# Designing a minibinder for a Cuscuta expansin-like protein

The target is an expansin-like EG45 domain-containing protein from Cuscuta.

Target sequence: MAFARCIIFFMSFLFNFCSSHNANATLNGFSPAIATWYGPPDGHGTDTGACGYGNVSLPPYNSMVSAGNQALYKSGKGCGECYKVKCTENPICSRKSIKVYITDECPGACNNEPVWFDMGGRAFGYMGKPGQADAMRNLGRVKIWYKSVSC

Starting minibinder: DEVRYIQKFKAKDRYFGIWYYENGDVRVFEYKNFDDMMSSEPKPSRELSKEEAEKALKEGGMIK

Computed backbone of the complex, before any changes:
């Protein structure tokens, strides 16, 4: 239920100002999310992802893949959708976006955040500066910015 | 039973995995070190008790 703005004033009364606050942290069309990674370090997560695409090291995916929580997987309707993702806060982050396909569902704990990308290890490593892929993966969990894009 | 999904996480200087099984079981394991967690073949050192898992999950930001 949306709480309407309350304005109470008059003569000898104090007013209480309340408003519903919608903290939308969109920046250049990017929104915040959590990123982690799964599967082999320089891999593509799994060959048995919930989207049914099999070996996603092959074109068009080329290991640039991610599992998504329910906000991304959408009970399968999100399969194959593309996102630009980047991390910017850690010095290891390249601050350049990369593109990933949603190819799997990240169950359970991934739904404890509004949006969660559990990326293939290669894709996650690519968020780091050149030569920093292993250090990037060792961070394990980073805040990212993401945006829906055409594949 | 077959493993459906492994979600890796770090809490402080310790390394863990949430193992989701096809039969619906969920088990939490600890890895010996970063290299074992980063291995292409998962090699957890031990399974956590329910209480240990809850603590690790909270410290790792996986649950509240």

Every structure and binding outcome here is a computed prediction, not a laboratory measurement.

## 1. Candidate F34M/S40P

What happens when the binder's F34, which rests against target N138 from the first helix, becomes methionine, and its loop residue S40, which grazes target P40, becomes proline?

Result: The candidate ranks higher than the starting design and becomes the template. M34 keeps the N138 contact, while the new proline makes no lasting contact. Methionine may fit more easily, or proline may stiffen the loop, but their contributions cannot be separated.

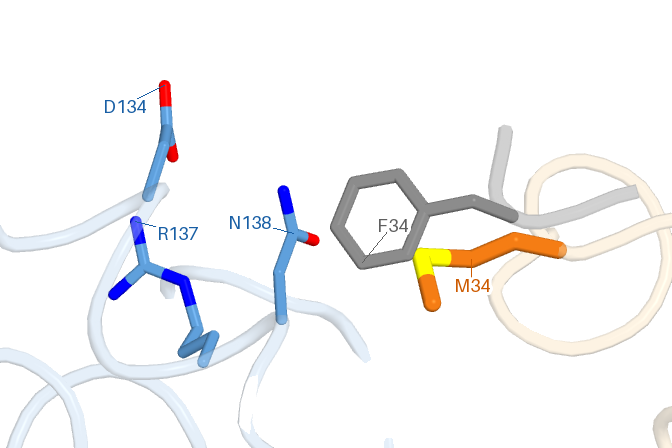
F34M near target D134, R137 and N138, with the old side chain in gray, the new one in orange and target residues in blue. Dashes in these pictures mark polar contacts in a single prediction; the text follows the consensus of the predictions, so the two can differ.

## 2. Candidate Y5F

Y5, on the binder's first strand, lies against target Y38, A67, C106 and P107 and hydrogen-bonds to D118. How does phenylalanine compare?

Result: The calculation strongly disfavors it and finds no reliable binding position. Phenylalanine keeps the ring and lacks only the hydroxyl, so the bond to D118 is probably a key anchor.

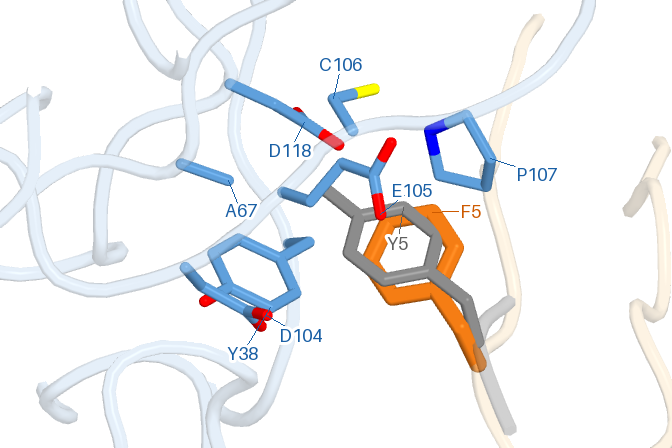
Y5F laid onto the template's pose, near target Y38, A67, C106, P107 and D118.

## 3. Candidate R4Y/M62I

The binder's R4, on the first strand, now only brushes target E105. Its loop residue M62 sits against A109 and W116 and makes a backbone hydrogen bond to N112. What do tyrosine and isoleucine do in their places?

Result: This pair ranks far lower. Y4 meets P107, and I62 keeps the backbone bond but loses A109 and W116. The shorter, branched isoleucine may lack methionine's reach, though Y4 could share the blame.

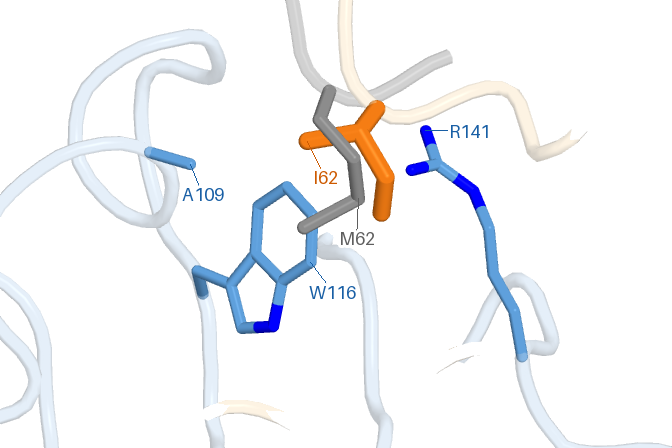
M62I near target A109, W116 and R141.

## 4. Candidate Y5N/K8L

Y5 joins the binder to the target's surface around P107 and D118, while K8, on the same strand, hydrogen-bonds to the backbone of target G39. What follows from swapping them for asparagine and leucine?

Result: A much weaker binder is expected, with no dependable placement. Asparagine is polar but probably too short to stand in for tyrosine, and leucine's side chain cannot hydrogen-bond. Either loss could matter.

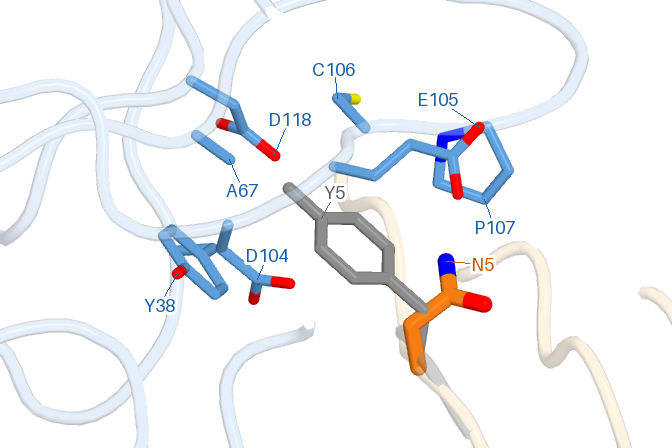
Y5N laid onto the template's pose, near target Y38, A67, C106, P107 and D118.

## 5. Candidate Q7L

Q7, on the binder's first strand, only skims target C106, P107, A109, C110, W116 and D118. How does leucine fare here?

Result: The calculation favors it, and it joins the template. L7 settles against C106, A109 and C110. These residues form a largely nonpolar patch, which likely suits a hydrocarbon side chain better than glutamine's amide.

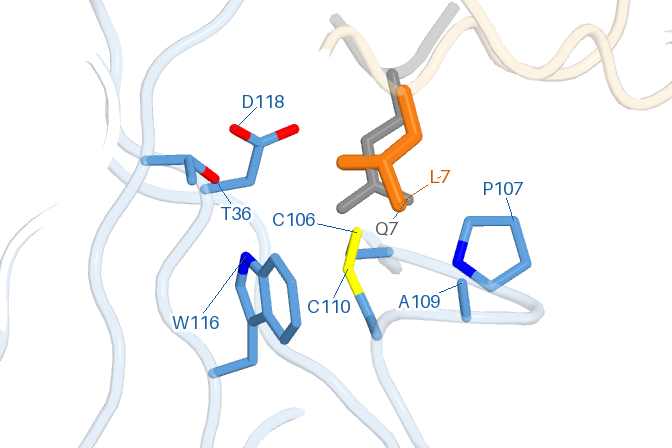
Q7L among target C106, P107, A109, C110, W116 and D118.

## 6. Candidate R4D/L7Y

In the current template, R4 forms a salt bridge with target E105 and leans on P107, while L7 covers C106, A109 and C110. What is the effect of aspartate at 4 and tyrosine at 7?

Result: The candidate ranks far lower, and its position on the target is uncertain. Aspartate may repel E105, and tyrosine may be too bulky for the space leucine fills.

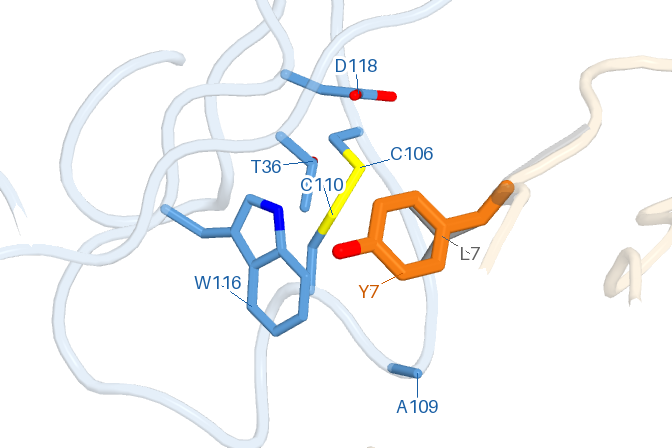
L7Y laid onto the template's pose, near target C106, A109, C110 and W116.

## 7. Candidate K8L/G61D

The binder's K8 now has only a glancing contact with target G39, and the backbone of its loop residue G61 hydrogen-bonds to R141. What do leucine and aspartate bring?

Result: The pair is heavily disfavored, with no convincing complex. Aspartate beside an arginine looks attractive, but the existing bond uses the backbone, whose shape may depend on glycine. K8L appears in candidate 4 too, again with a partner, so its own effect stays unknown.

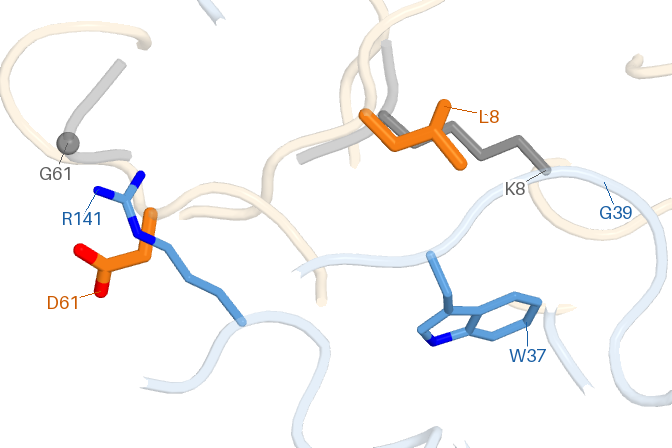
K8L and G61D laid onto the template's pose, near target W37, G39 and R141.

## 8. Candidate R4K/K10E

R4 pairs with target E105 and touches P107. Farther along the binder's strand, K10 hydrogen-bonds to the backbone of target N138. How does the design respond to lysine at 4 and glutamate at 10?

Result: Predicted binding is much weaker, and no clear arrangement emerges. Position 4 keeps its charge, while glutamate reverses the charge at 10 and cannot donate a hydrogen bond to a backbone carbonyl. That makes K10E the likelier cause, though it is not tested alone.

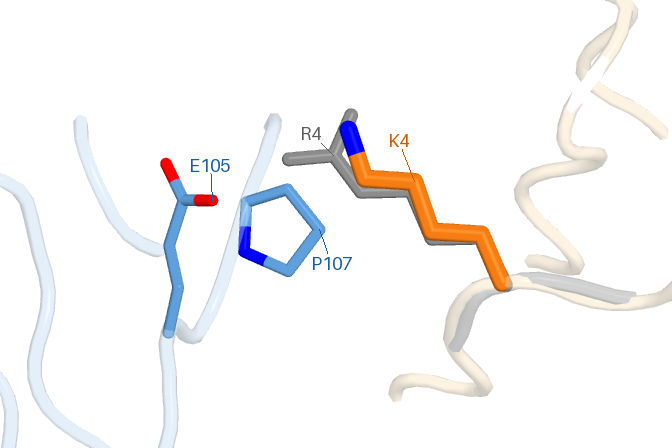
R4K laid onto the template's pose, near target E105 and P107.

## 9. Candidate Y20E/M62R

Y20, on the binder's second strand, lies over target P107 and G108 and hydrogen-bonds to the backbone of A109. M62 touches A109 and W116, with its backbone bonded to N112. What if they become glutamate and arginine?

Result: The ranking drops sharply, and the binder has no trustworthy placement. Both swaps bring charge to a mostly nonpolar surface, where shedding water is probably costly.

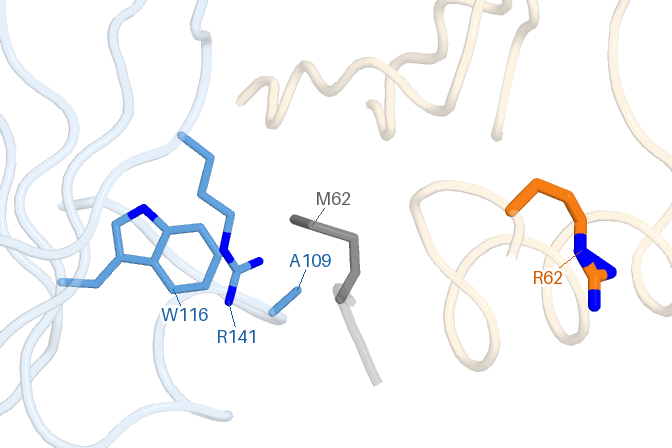
M62R laid onto the template's pose, near target A109, W116 and R141.

## 10. Candidate Y20R/M38A

Y20 covers the target's P107–A109 stretch, and the binder's M38, in the first helix, rests on target W37. How do arginine and alanine compare?

Result: The calculation strongly disfavors the candidate and cannot place it with confidence. Arginine lacks the aromatic ring that lies over P107 and G108, and alanine is probably too small to reach W37. Either could account for the drop.

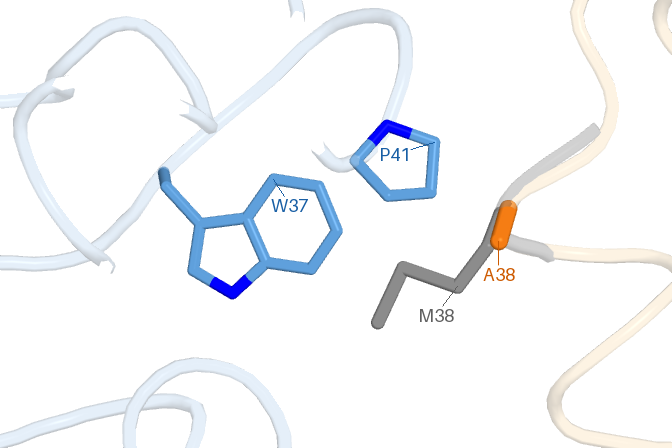
M38A laid onto the template's pose, near target W37 and P41.

## 11. Candidate R4W/Y20H

The binder's R4 and Y20 both touch target P107, with R4 also bridging to E105 and Y20 bonding to A109. What comes of tryptophan at 4 and histidine at 20?

Result: This design is expected to be a far weaker binder, and its docking is unresolved. Histidine is aromatic but may be too short to reproduce tyrosine's hydrogen bond. Tryptophan also adds bulk and removes the salt bridge.

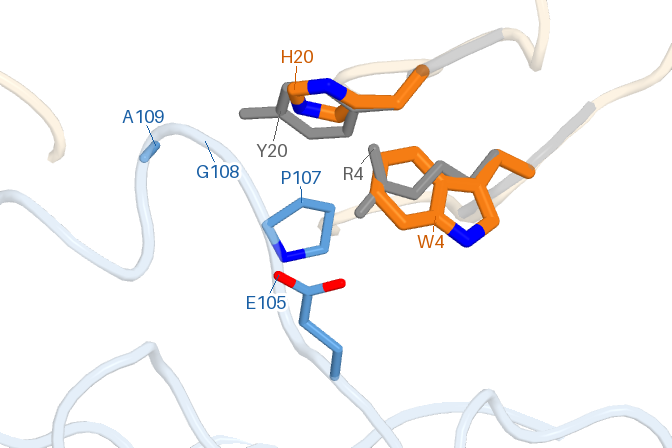
Y20H and R4W laid onto the template's pose, near target E105, P107, G108 and A109.

## 12. Candidate R4Q/M38I

R4 contacts target E105 and P107, and the binder's M38 contacts W37. What happens with glutamine at 4 and isoleucine at 38?

Result: The candidate ranks higher, and both swaps enter the template. Q4 has no persistent target contact, so the salt bridge is dispensable in this combination. I38 touches both W37 and P41, and a snugger nonpolar fit between those rings may explain the gain, although this pair alone cannot show it.

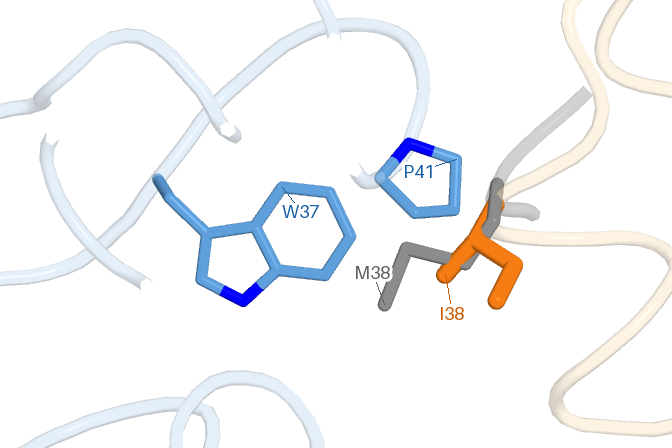
M38I beside target W37 and P41.

## 13. Candidate L7K

The binder's L7 sits against target C106, A109 and C110. How does lysine do in that spot?

Result: It is strongly disfavored, leaving no credible binding position. Lysine probably pushes a charge into the nonpolar patch. Together with the gain from Q7L, this points to a preference for a hydrophobic side chain.

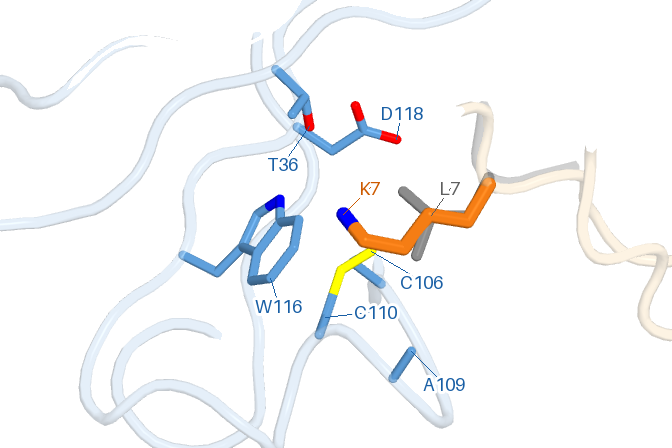
L7K laid onto the template's pose, near target C106, A109, C110, W116 and D118.

## 14. Candidate P40W

The binder's loop residue P40 has no regular contact with the target. What does a large tryptophan do here?

Result: The swap ranks far lower. W40 does reach the target's own P40, so the contacts do not explain the outcome. Proline may help hold the binder's loop in shape, a role that an extra contact would not replace.

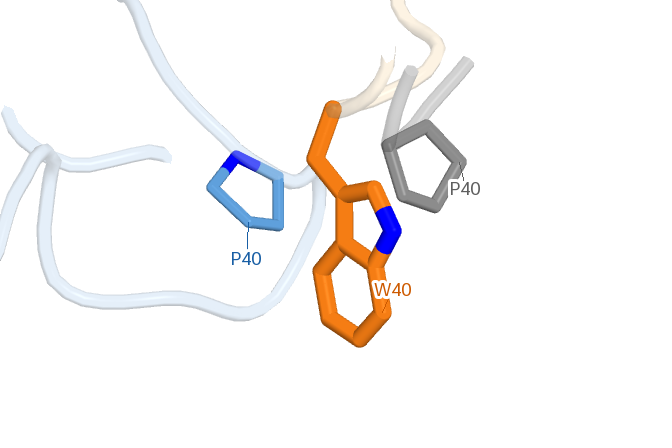
The binder's P40W swap beside target P40.

## 15. Candidate I38M

The binder's I38 lies against target W37 and P41. What happens if it returns to methionine while Q4 stays?

Result: A much weaker binder is predicted. M38 touches the same residues, so the difference may lie in the stiffer, branched shape of isoleucine. This reversal isolates position 38 and supports M38I as the useful swap in candidate 12.

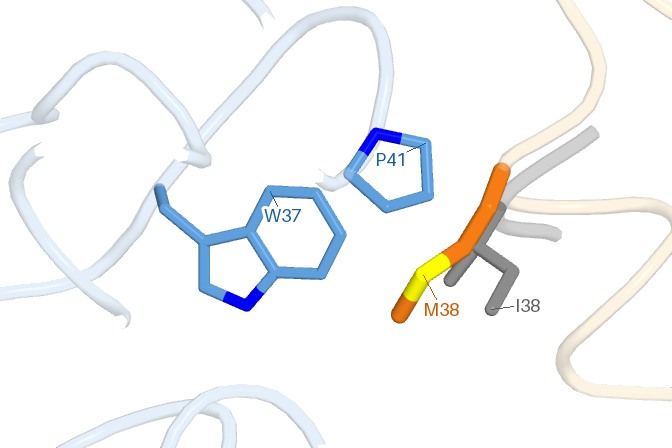
I38M beside target W37 and P41.

## 16. Candidate K10R/Y20L

K10 hydrogen-bonds to the backbone of target N138, while Y20 covers P107 and G108 and bonds to A109. How do arginine and leucine perform in their places?

Result: The calculation heavily disfavors them and yields no well-defined complex. Arginine keeps the charge, though with a larger tip, whereas leucine gives up both ring and hydroxyl. Y20L looks the more disruptive swap, but that is an inference.

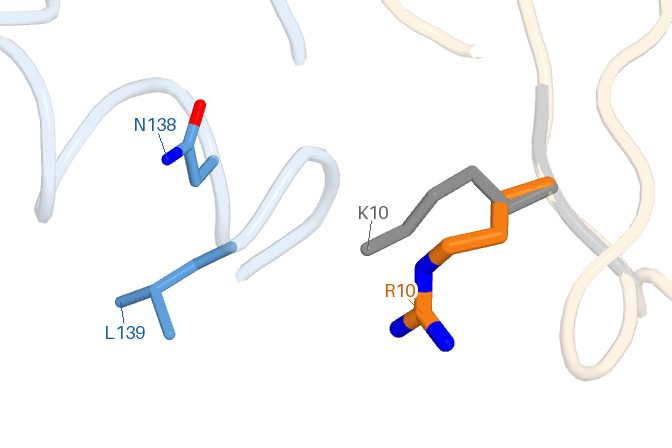
K10R laid onto the template's pose, near target N138 and L139.

## 17. Candidate K8P/G60V

The binder's K8 lightly brushes target W37, Y38 and G39, and G60, in its second helix, grazes R141. What do proline and valine change?

Result: The pair ranks far lower, with no reliable fit to the target. Such light contacts explain little. Proline may disturb the strand that carries Y5, L7 and K10, and valine may distort the turn into G61 and M62.

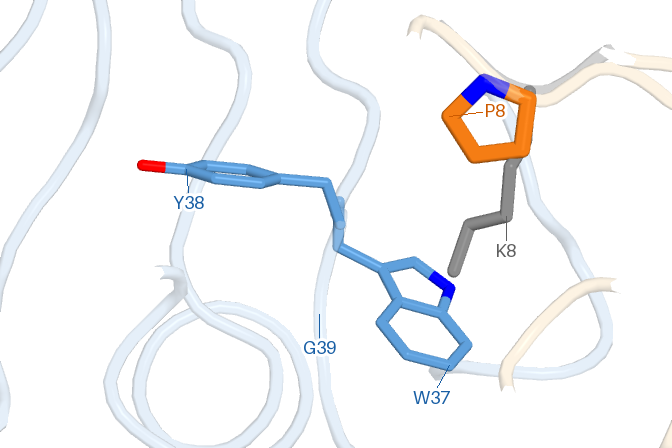
K8P near target W37, Y38 and G39.

## 18. Candidate I6Y

I6, on the binder's first strand, makes only faint contact with target Y38 and D118. How does tyrosine compare?

Result: Binding is expected to be far weaker, and the placement is doubtful. The contacts offer no clear reason. Since side chains alternate faces along a strand, I6 probably points away from Y5 and L7 and may support the binder's own fold.

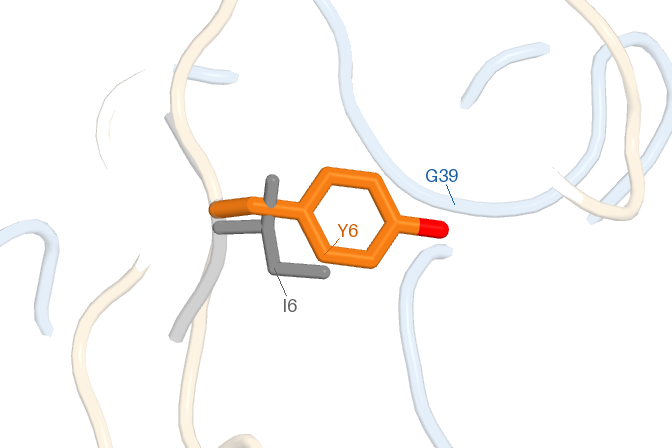
I6Y near target G39.

## 19. Candidate M34Q/M62Y

The binder's M34 rests against target N138, and M62 touches A109 and W116 while its backbone bonds to N112. What is the effect of glutamine at 34 and tyrosine at 62?

Result: The candidate is strongly disfavored, with no settled position on the target. Glutamine makes a nonpolar side chain polar, and tyrosine's rigid ring may not fit where methionine bends. The two effects cannot be told apart.

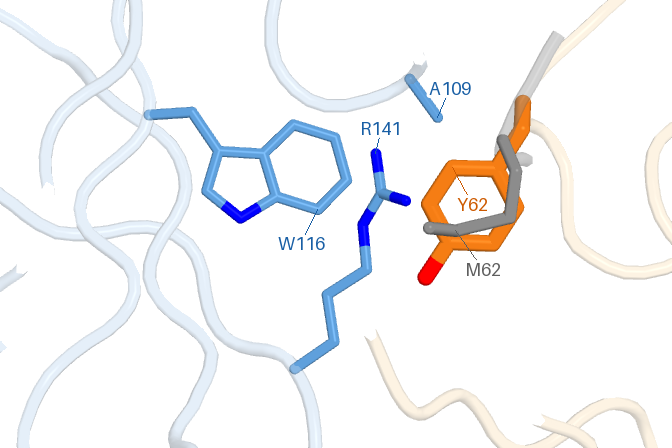
M62Y laid onto the template's pose, near target A109, W116 and R141.

## The final design

The best design is candidate 12, carrying R4Q/Q7L/F34M/M38I/S40P. It ranks far higher than the starting design, and its interface is predicted with confidence.

Final sequence: DEVQYILKFKAKDRYFGIWYYENGDVRVFEYKNMDDMISPEPKPSRELSKEEAEKALKEGGMIK

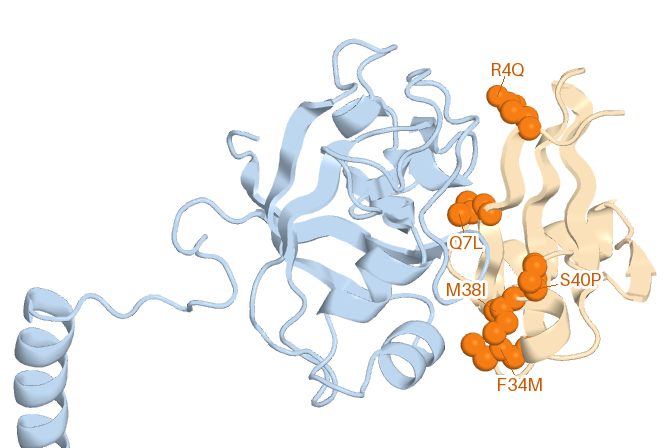
The whole final complex, with the target in pale blue, the binder in pale orange and side chains that differ from the start as orange spheres.

## What this target wants from a binder

The predictions favor three side chains most clearly, each supported by single swaps. Tyrosine at binder position 5 lies against target A67, C106 and P107 and bonds to D118. Leucine at 7 covers C106, A109 and C110. Isoleucine at 38 meets W37 and P41.

Other positions complete the modelled interface, though their evidence comes from paired swaps. The favored designs keep tyrosine at 20 over target P107 and G108, bonded to A109, and a flexible, nonpolar methionine at 62 against A109 and W116, with its backbone bonded to N112. K10 bonds to the backbone of target N138, M34 rests on that same residue, and G61 offers its backbone to R141. Position 4 needs no salt bridge when I38 is present.

The predictions argue against removing the Y5 hydroxyl, putting a charge at 7 or returning to methionine at 38, and more tentatively against replacing Y20 or M62. They also disfavor large aromatics at 6 and 40, where the template hardly meets the target. Overall, they favor well-fitted nonpolar side chains held in place by specific hydrogen bonds.